The surface this nanobody covers belongs to an MmcQ/YjbR family DNA-binding protein from Actinomycetota. Its strands display methionine, valine and tryptophan, neighbouring loops supply histidines and tyrosines, and lysine and arginine add positive charge.

Target: MSSDDDVRRLALALPETEERTAYGTPAFYVGKKMFARFHDQPGVLVCWRADLGEREALLQGEPEAFFTTPHYDGHPSVLVRLEAVSTARLGEVLQEAWRARATKRILRDADADADADTDTDTD

Starting nanobody: EVQLVESGGGLVQPGGSLTLSCAASGFTSDDVDMAWYRQAPGKKRELVAYIDDDGKANYMKSVKGRFTISRDNAKNSVYLQMNSLRAEDTAVYYCAAIDFEQDEFYWGQGTLVTVSS

Computed backbone of the complex, before any changes:
């Protein structure tokens, strides 16, 4: 079970991430790009998911935690029911959304000592 | 009114190339991400590539190294250069505009790409 405070803690721990209000709800940005925001419905987070196959896998595999509505159907996002997701799982979902939206520089800086398959520095 | 108009689809031999173009208009926001999705017969729609306003591109694994997404922000256009085409690339390709901040997502009508010998 996760809360709005868990979302803030987990999202703001990601590099170059800040919280801003967008259209009346708090949202999380990496640089200039939003990757998650609180939905108007309490306890719901809207999270970026450009890969629709991965989105479908979440919706089908973990329907208690991940859902959609007619407004979001087919969109590159997934809705997260915070009361139904562990903080570990929430962290994974936030990090993947953050990685999809982060600039190449931000990703490089975050991965510099941990990612051996990032070899742009050797080329 | 937002409009996305794709062009450039057609029939091509395996190993061949095509360039898809998408002309976008009517956005109220200056800063939207652009993408190409595709849907093969009997399959779900899948992301092929997307490009943000800073030029950061991401590709699905099966097309990386063969496809290149690019955009011309002055013309509000996005392109998909498809090289080394394979039969499994046969699909309707959709241009998409993604304004996640405003919860607005737009799709074009699709352009058919058929890769067949």
């Amino acid at each position: 079970m996760s809360s709005d405070d868990d979302v803030r803690r987990l999202a703001l721990a990601l590099p170059e991430t800040e919280e801003r209000t967008a259209y009346g709800t708090p949202a999380f940005y990496v640089g200039k790009k939003m990757f998650a925001r609180f939905h108007d419905q309490p306890g719901v987070l809207v999270c970026w998911r450009a890969d629709l196959g991965e989105r479908e896998a979440l919706l089908q595999g973990e329907p208690e935690a991940f859902f959609t509505t007619p407004h979001y159907d087919g969109h590159p996002s997934v809705l997260v029911r915070l009361e139904a997701v562990s903080t570990a799982r929430l962290g994974e979902v936030l990090q993947e959304a953050w990685r999809a939206r982060a600039t190449k520089r931000i990703l490089r800086d975050a991965d510099a000592d941990a990612d051996a398959d990032t070899d742009t520095d050797t080329d | 009114e937002v409009q996305l108009v794709e062009s450039g689809g057609g029939l091509v031999q395996p190993g061949g190339s095509l360039t898809l173009s998408c002309a976008a208009s009517g956005f109220t926001s200056d800063d939207v991400d652009m993408a190409w999705y595709r849907q093969a017969p009997g399959k779900k729609r899948e992301l092929v590539a997307y490009i943000d306003d800073d030029g950061k591109a991401n590709y699905m694994k099966s097309v990386k190294g063969r496809f290149t997404i690019s955009r011309d922000n002055a013309k509000n256009s996005v392109y998909l250069q498809m090289n080394s085409l394979r039969a499994e690339d046969t699909a309707v390709y959709y241009c998409a505009a993604i304004d996640f901040e405003q919860d607005e997502f737009y799709w074009g009508q699709g352009t058919l790409v058929t890769v067949s010998s």

All structures and binding effects here come from computation, and none from laboratory measurement. Numbering is sequential along each chain. Target residues are labelled as such, and all others are the binder's. Each variant is built on the running best, initially the starting nanobody.

We begin with D31G+G55A. D31, in CDR1, forms a salt bridge with target K33, while G55, in CDR2, has no lasting contact. The model suggests that the pair leaves affinity about where it was, so we keep the starting design. Neither new residue holds onto the target, and E101 gains a backbone hydrogen bond to target R37. The bridge seems dispensable, or its loss is offset.

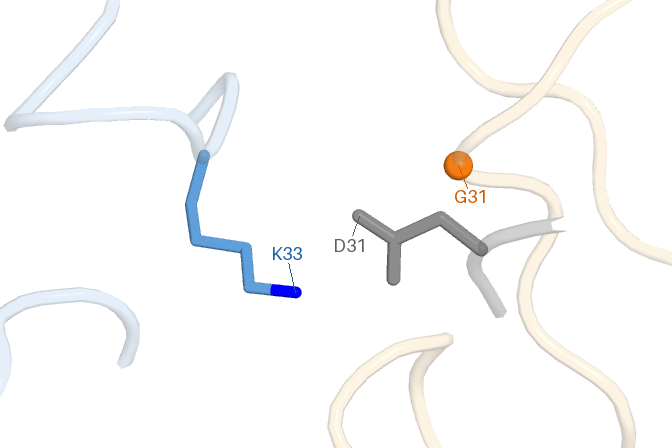
D31G beside target K33, with the old side chain gray, the new one orange and target residues blue. Each close-up shows one of several predicted models, with close polar atoms joined by dashes; a bond that most other predictions lack is treated as absent in the text.

D53Q+F105T replaces a CDR2 aspartate that also pairs with target K33 and a CDR3 ring resting on target H75 and P76. Predicted binding is essentially unchanged, and the pair is set aside. Q53 only grazes target K33, as T105 does target H75, suggesting that neither original contact is essential.

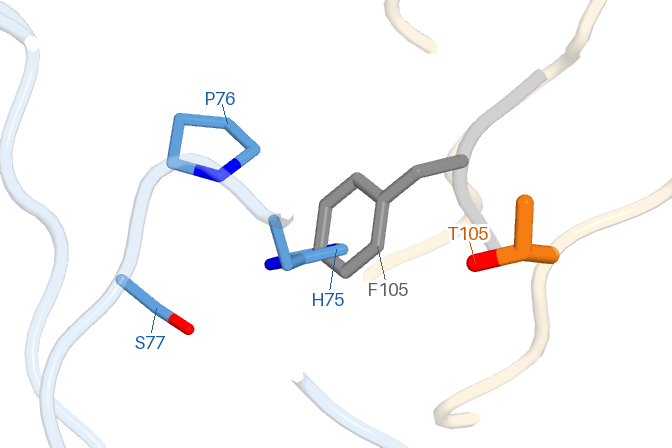
F105T with target H75, P76 and S77.

Q102R changes a CDR3 glutamine lying against target Y23. This variant is predicted to be a better binder and becomes the running best. Arginine keeps the packing and adds a hydrogen bond to that tyrosine, the likely source of the gain.

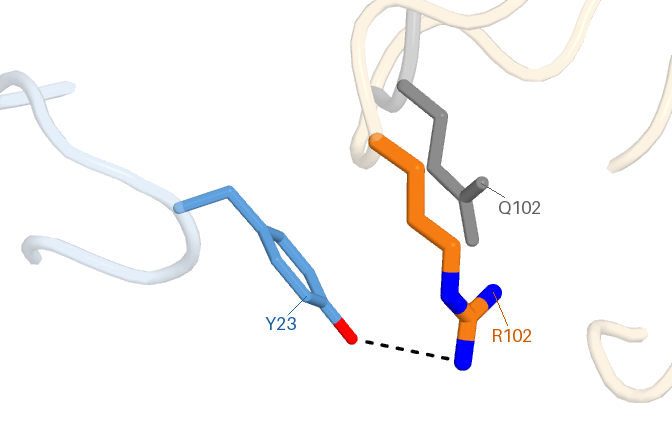
Q102R with target Y23.

Now consider D31E+Y59I+D103T+F105Q. D31 meets target K33 and R101, and Y59 in CDR2 brushes target L52. In CDR3, D103 hydrogen-bonds to target H71 and Y72, while F105 leans on both and on target H75. The predicted takeaway: binding deteriorates. The binder cannot be placed reliably on the target, so there are no contacts to explain the loss.

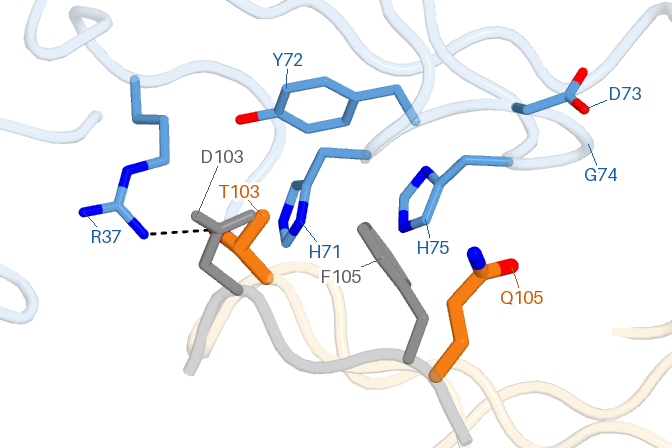
D103T+F105Q with target R37 and the target loop from H71 to H75.

E101R+R102L+D103N+F105L rewrites much of CDR3. E101 touches target Y23, Y29 and M34, R102 bonds to target Y23, and D103 and F105 hold the loop around target Y72. By the model, the binder may well bind less avidly. R101 retains only target M34, L102 loses its hydrogen bond, N103 keeps only target Y72, and L105 only target H75. This general thinning probably explains the result, though no single change can be blamed.

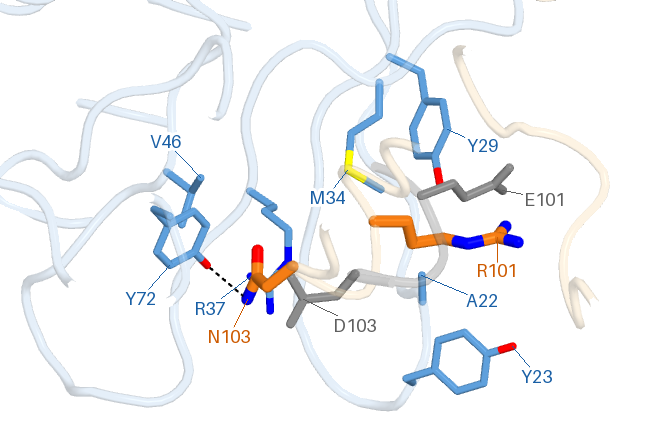
D103N+E101R amid target Y23, Y29, M34, R37 and Y72.

I98W enlarges a CDR3 residue that sits against target P76. Computed binding is up on the running best, and the change is carried forward. Tryptophan spans target W48, H75 and P76. Its broad ring plausibly covers this patch better, even though D33 loses contact with target W48.

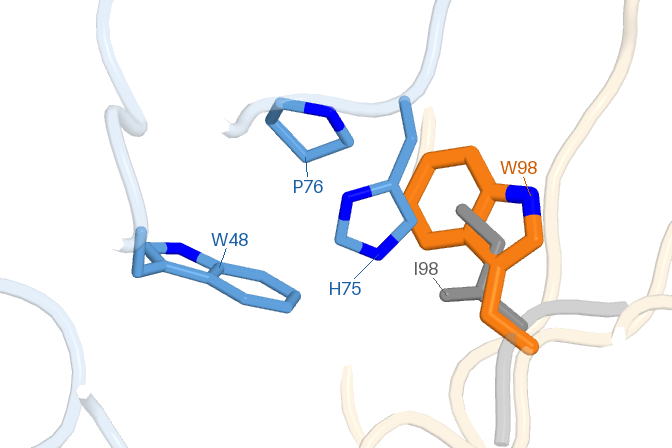
I98W with target W48, H75 and P76.

Next comes D33I+F100W+E101P+F105N. D33 in CDR1 pairs with target R101, and F100 in CDR3 nestles among target M34, V46, W48 and H75. E101 bonds to target Y29 and R37, and F105 rests on target H71, Y72 and H75. The model suggests higher affinity than before, so all four changes stay.

I33 now lies against target W48, W100 against target M34, V46, W48 and Y72, and P101 against target Y23 and M34. N105 hydrogen-bonds to target H75 and the backbone of target H71. Nonpolar groups on the hydrophobic patch and an amide at the polar loop seem a good match, but the credit belongs to the set.

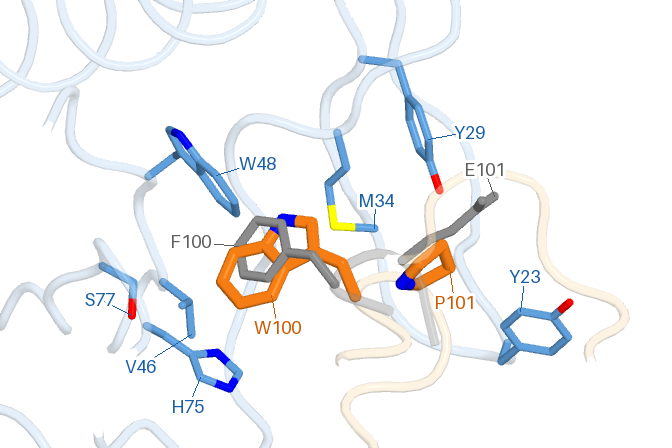
F100W+E101P amid target Y23, Y29, M34, V46 and W48.

T28L+D31V+K56R+E104A reaches across all three CDRs. T28 has no stable partner, D31 engages target K33, M34 and R101, K56 bonds to the backbone of target A100, and E104 skims target H71. Binding-wise, the variant is modelled as about unchanged, and it is not kept. L28 and A104 remain peripheral, while V31 only rests on target K33. R56 keeps the backbone bond but nears that lysine's positive charge. New hydrogen bonds from W100 and R102 may balance the losses.

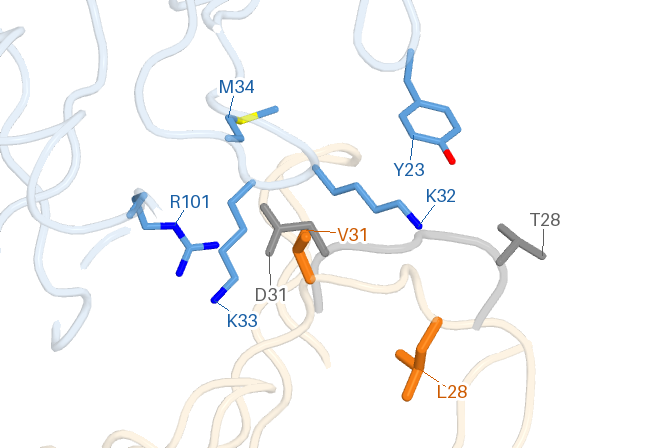
D31V+T28L with target Y23, K32, K33, M34 and R101.

D103V removes the aspartate that hydrogen-bonds to target H71 and Y72. The variant is predicted to be a far worse binder than the running best. Valine presses against target R37 and H71, but the hydrogen bonds are gone. Because this change comes alone, it is good evidence that the site favors aspartate's polar, charged tip over plain packing.

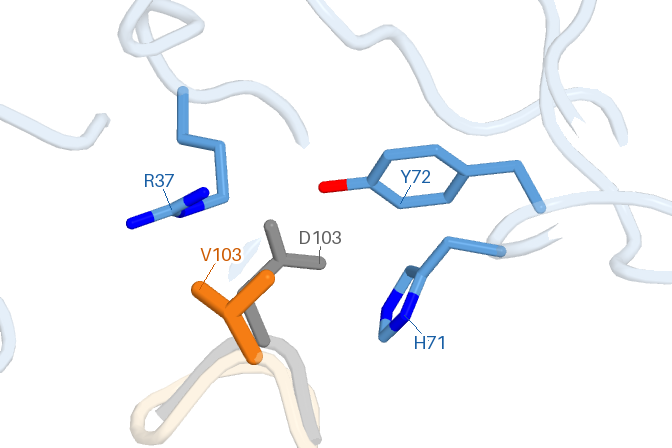
D103V with target R37, H71 and Y72.

D31H alters the residue that touches target K33, bonds to the backbone of target M34 and pairs with target R101. Here the computed takeaway is that binding holds steady, and D31 stays. Histidine merely brushes target K32, while W100 and R102 again gain hydrogen bonds. A residue can look well connected and still be replaceable.

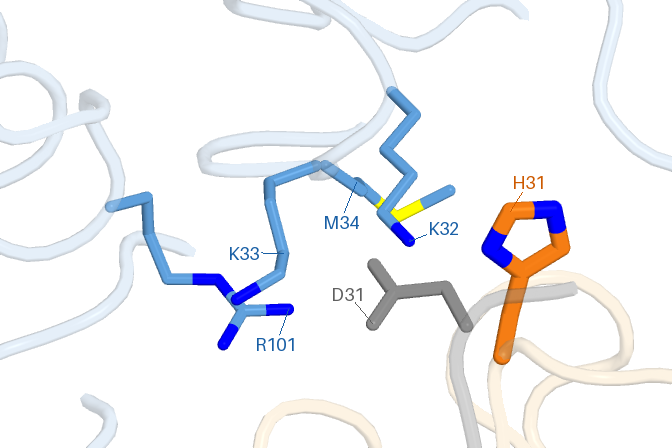
D31H with target K32, K33, M34 and R101.

In K56E+D103A, the outgoing lysine bonds to the backbone of target A100, and the aspartate to target H71 and Y72. With this pair, the binder is expected to bind far less avidly. E56 makes only glancing contact with target K104, and A103 retains just its backbone bond to target H71. Given D103V, losing the aspartate could be enough, though the charge reversal may contribute.

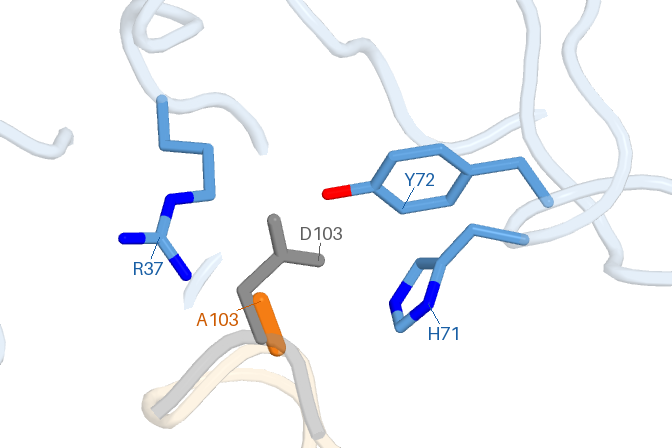
D103A with target R37, H71 and Y72.

D53Q+N105M replaces one residue bridging to target K33 and another bonded to target H71 and H75. Modelled binding is sharply down against the running best. Neither newcomer keeps a steady contact. Since D53Q was tolerated earlier, suspicion falls on methionine, which cannot reproduce asparagine's hydrogen bonds. However, that earlier design also tolerated threonine at position 105, so the surrounding residues may matter.

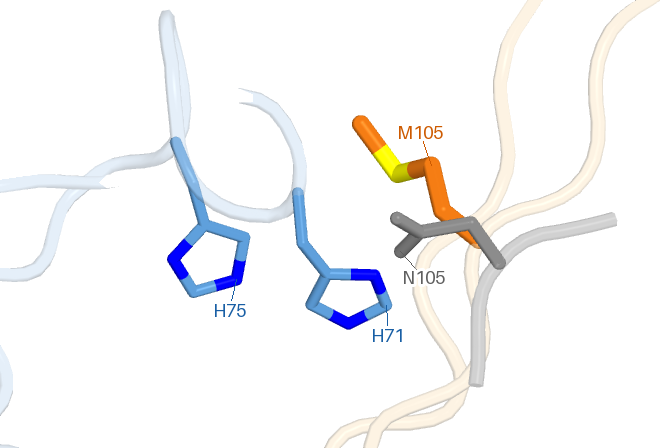
N105M with target H71 and H75.

K56R+N58D lies in CDR2, where K56 bonds to the backbone of target A100 and N58 lightly touches target A50 and D51. The model puts affinity higher than before, making this the running best. R56 bonds to the backbones of target A100 and A102. D58 rests on target L52 and bonds to its backbone, despite the like charge of target D51 nearby. The added backbone bonds probably outweigh that repulsion, although neither change is tested alone.

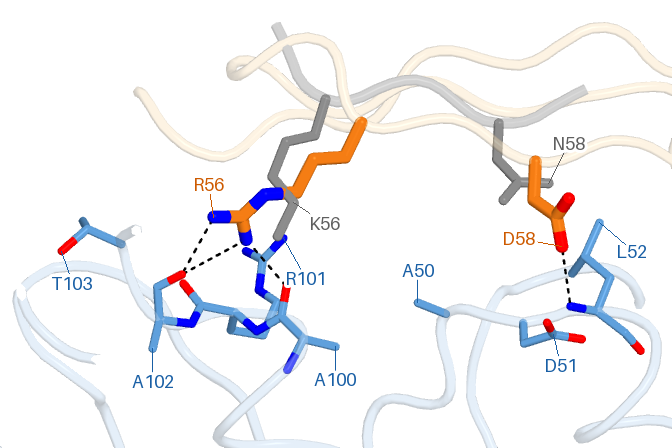
N58D+K56R with target A50 to L52 and target A100 to T103.

R56W+D58L puts hydrophobic side chains in place of those two backbone-bonding residues. In predicted binding, the variant is severely impaired. W56 scarcely reaches target A50, and L58 still lies on target L52 but without the hydrogen bond. Packing alone apparently cannot replace the polar contacts here.

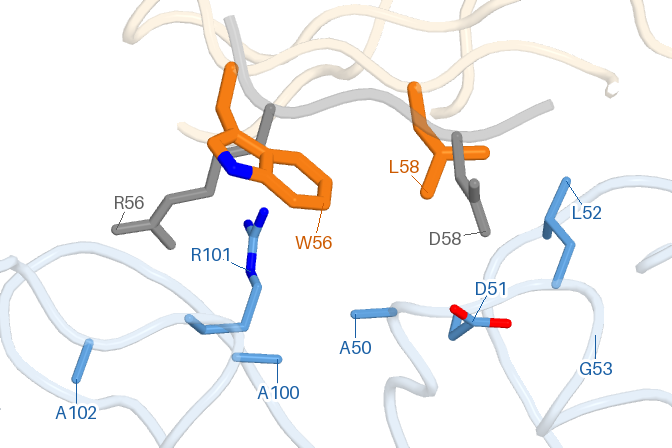
D58L+R56W with target A50 to G53 and target A100 to A102.

Y50I changes a CDR2 tyrosine that covers target A50, L52 and P76 and bonds to the backbone of target A50. The prediction is a worse binder than the running best. Isoleucine keeps target L52 and P76 but loses target A50 entirely, presumably because it lacks tyrosine's reach and hydroxyl. The bridge from D31 to target K33 also disappears.

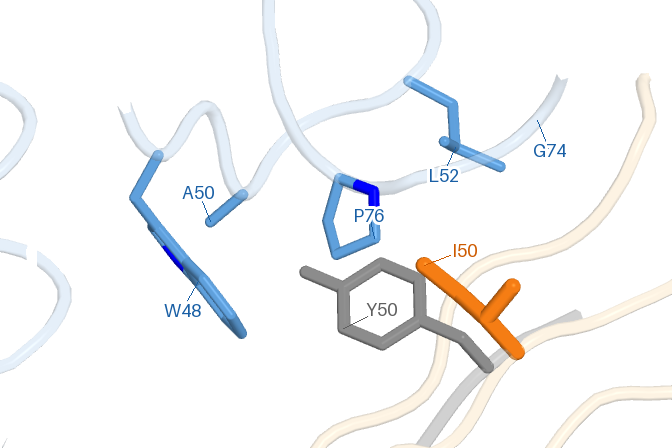
Y50I with target W48, A50, L52, G74 and P76.

D52Y+D53W exchanges CDR2 aspartates paired with target R101 and K33, respectively. The upshot in the model is that binding deteriorates. Y52 leans on target R101, W53 finds no lasting partner, and D54 loses its own bridge to target K33. Since D53Q was once tolerated, the acidic cluster may matter collectively, or the bulky rings may fit poorly.

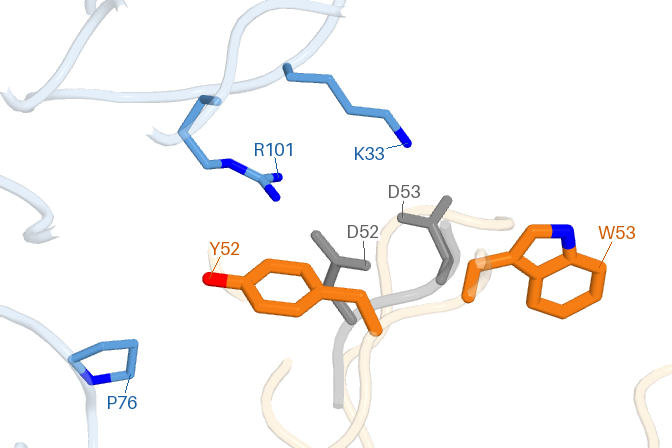
D52Y+D53W with target K33, P76 and R101.

The best design overall carries Q102R, I98W, D33I+F100W+E101P+F105N and K56R+N58D. It is predicted to bind far better than the start, with a confidently modelled interface.

Final nanobody: EVQLVESGGGLVQPGGSLTLSCAASGFTSDDVIMAWYRQAPGKKRELVAYIDDDGRADYMKSVKGRFTISRDNAKNSVYLQMNSLRAEDTAVYYCAAWDWPRDENYWGQGTLVTVSS

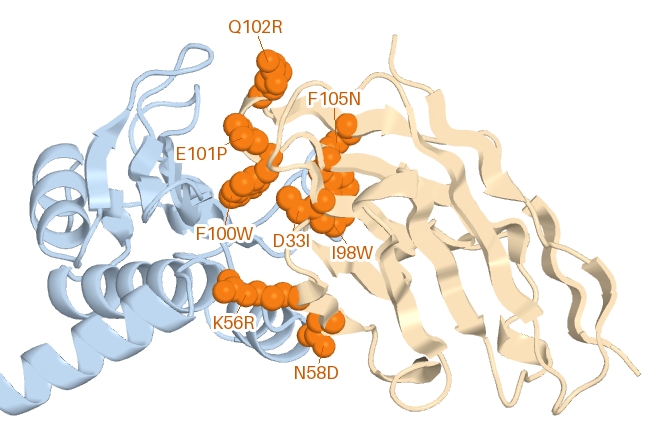
The whole final complex, with the target pale blue, the binder pale orange and side chains that differ from the start as orange spheres.

What does this target want? The predictions favor large aromatic side chains over its hydrophobic patch: W98 against target H75 and P76, and Y50 reaching from target P76 to the backbone of target A50. As a group, they favor I33, W100 and P101 across target W48, M34 and Y23, together with N105 bonding to the target's histidine loop.

Around that core they favor polar partners: above all D103 at target R37, H71 and Y72, then R102 at target Y23, R56 and D58 on exposed target backbone, and CDR2 aspartates facing target K33 and R101. Position 31 is forgiving. The changes to avoid, by these predictions, are replacing D103, shortening Y50 to isoleucine, crowding the acidic cluster with rings, and trading the hydrogen bonds at positions 56, 58 and probably 105 for hydrophobic bulk.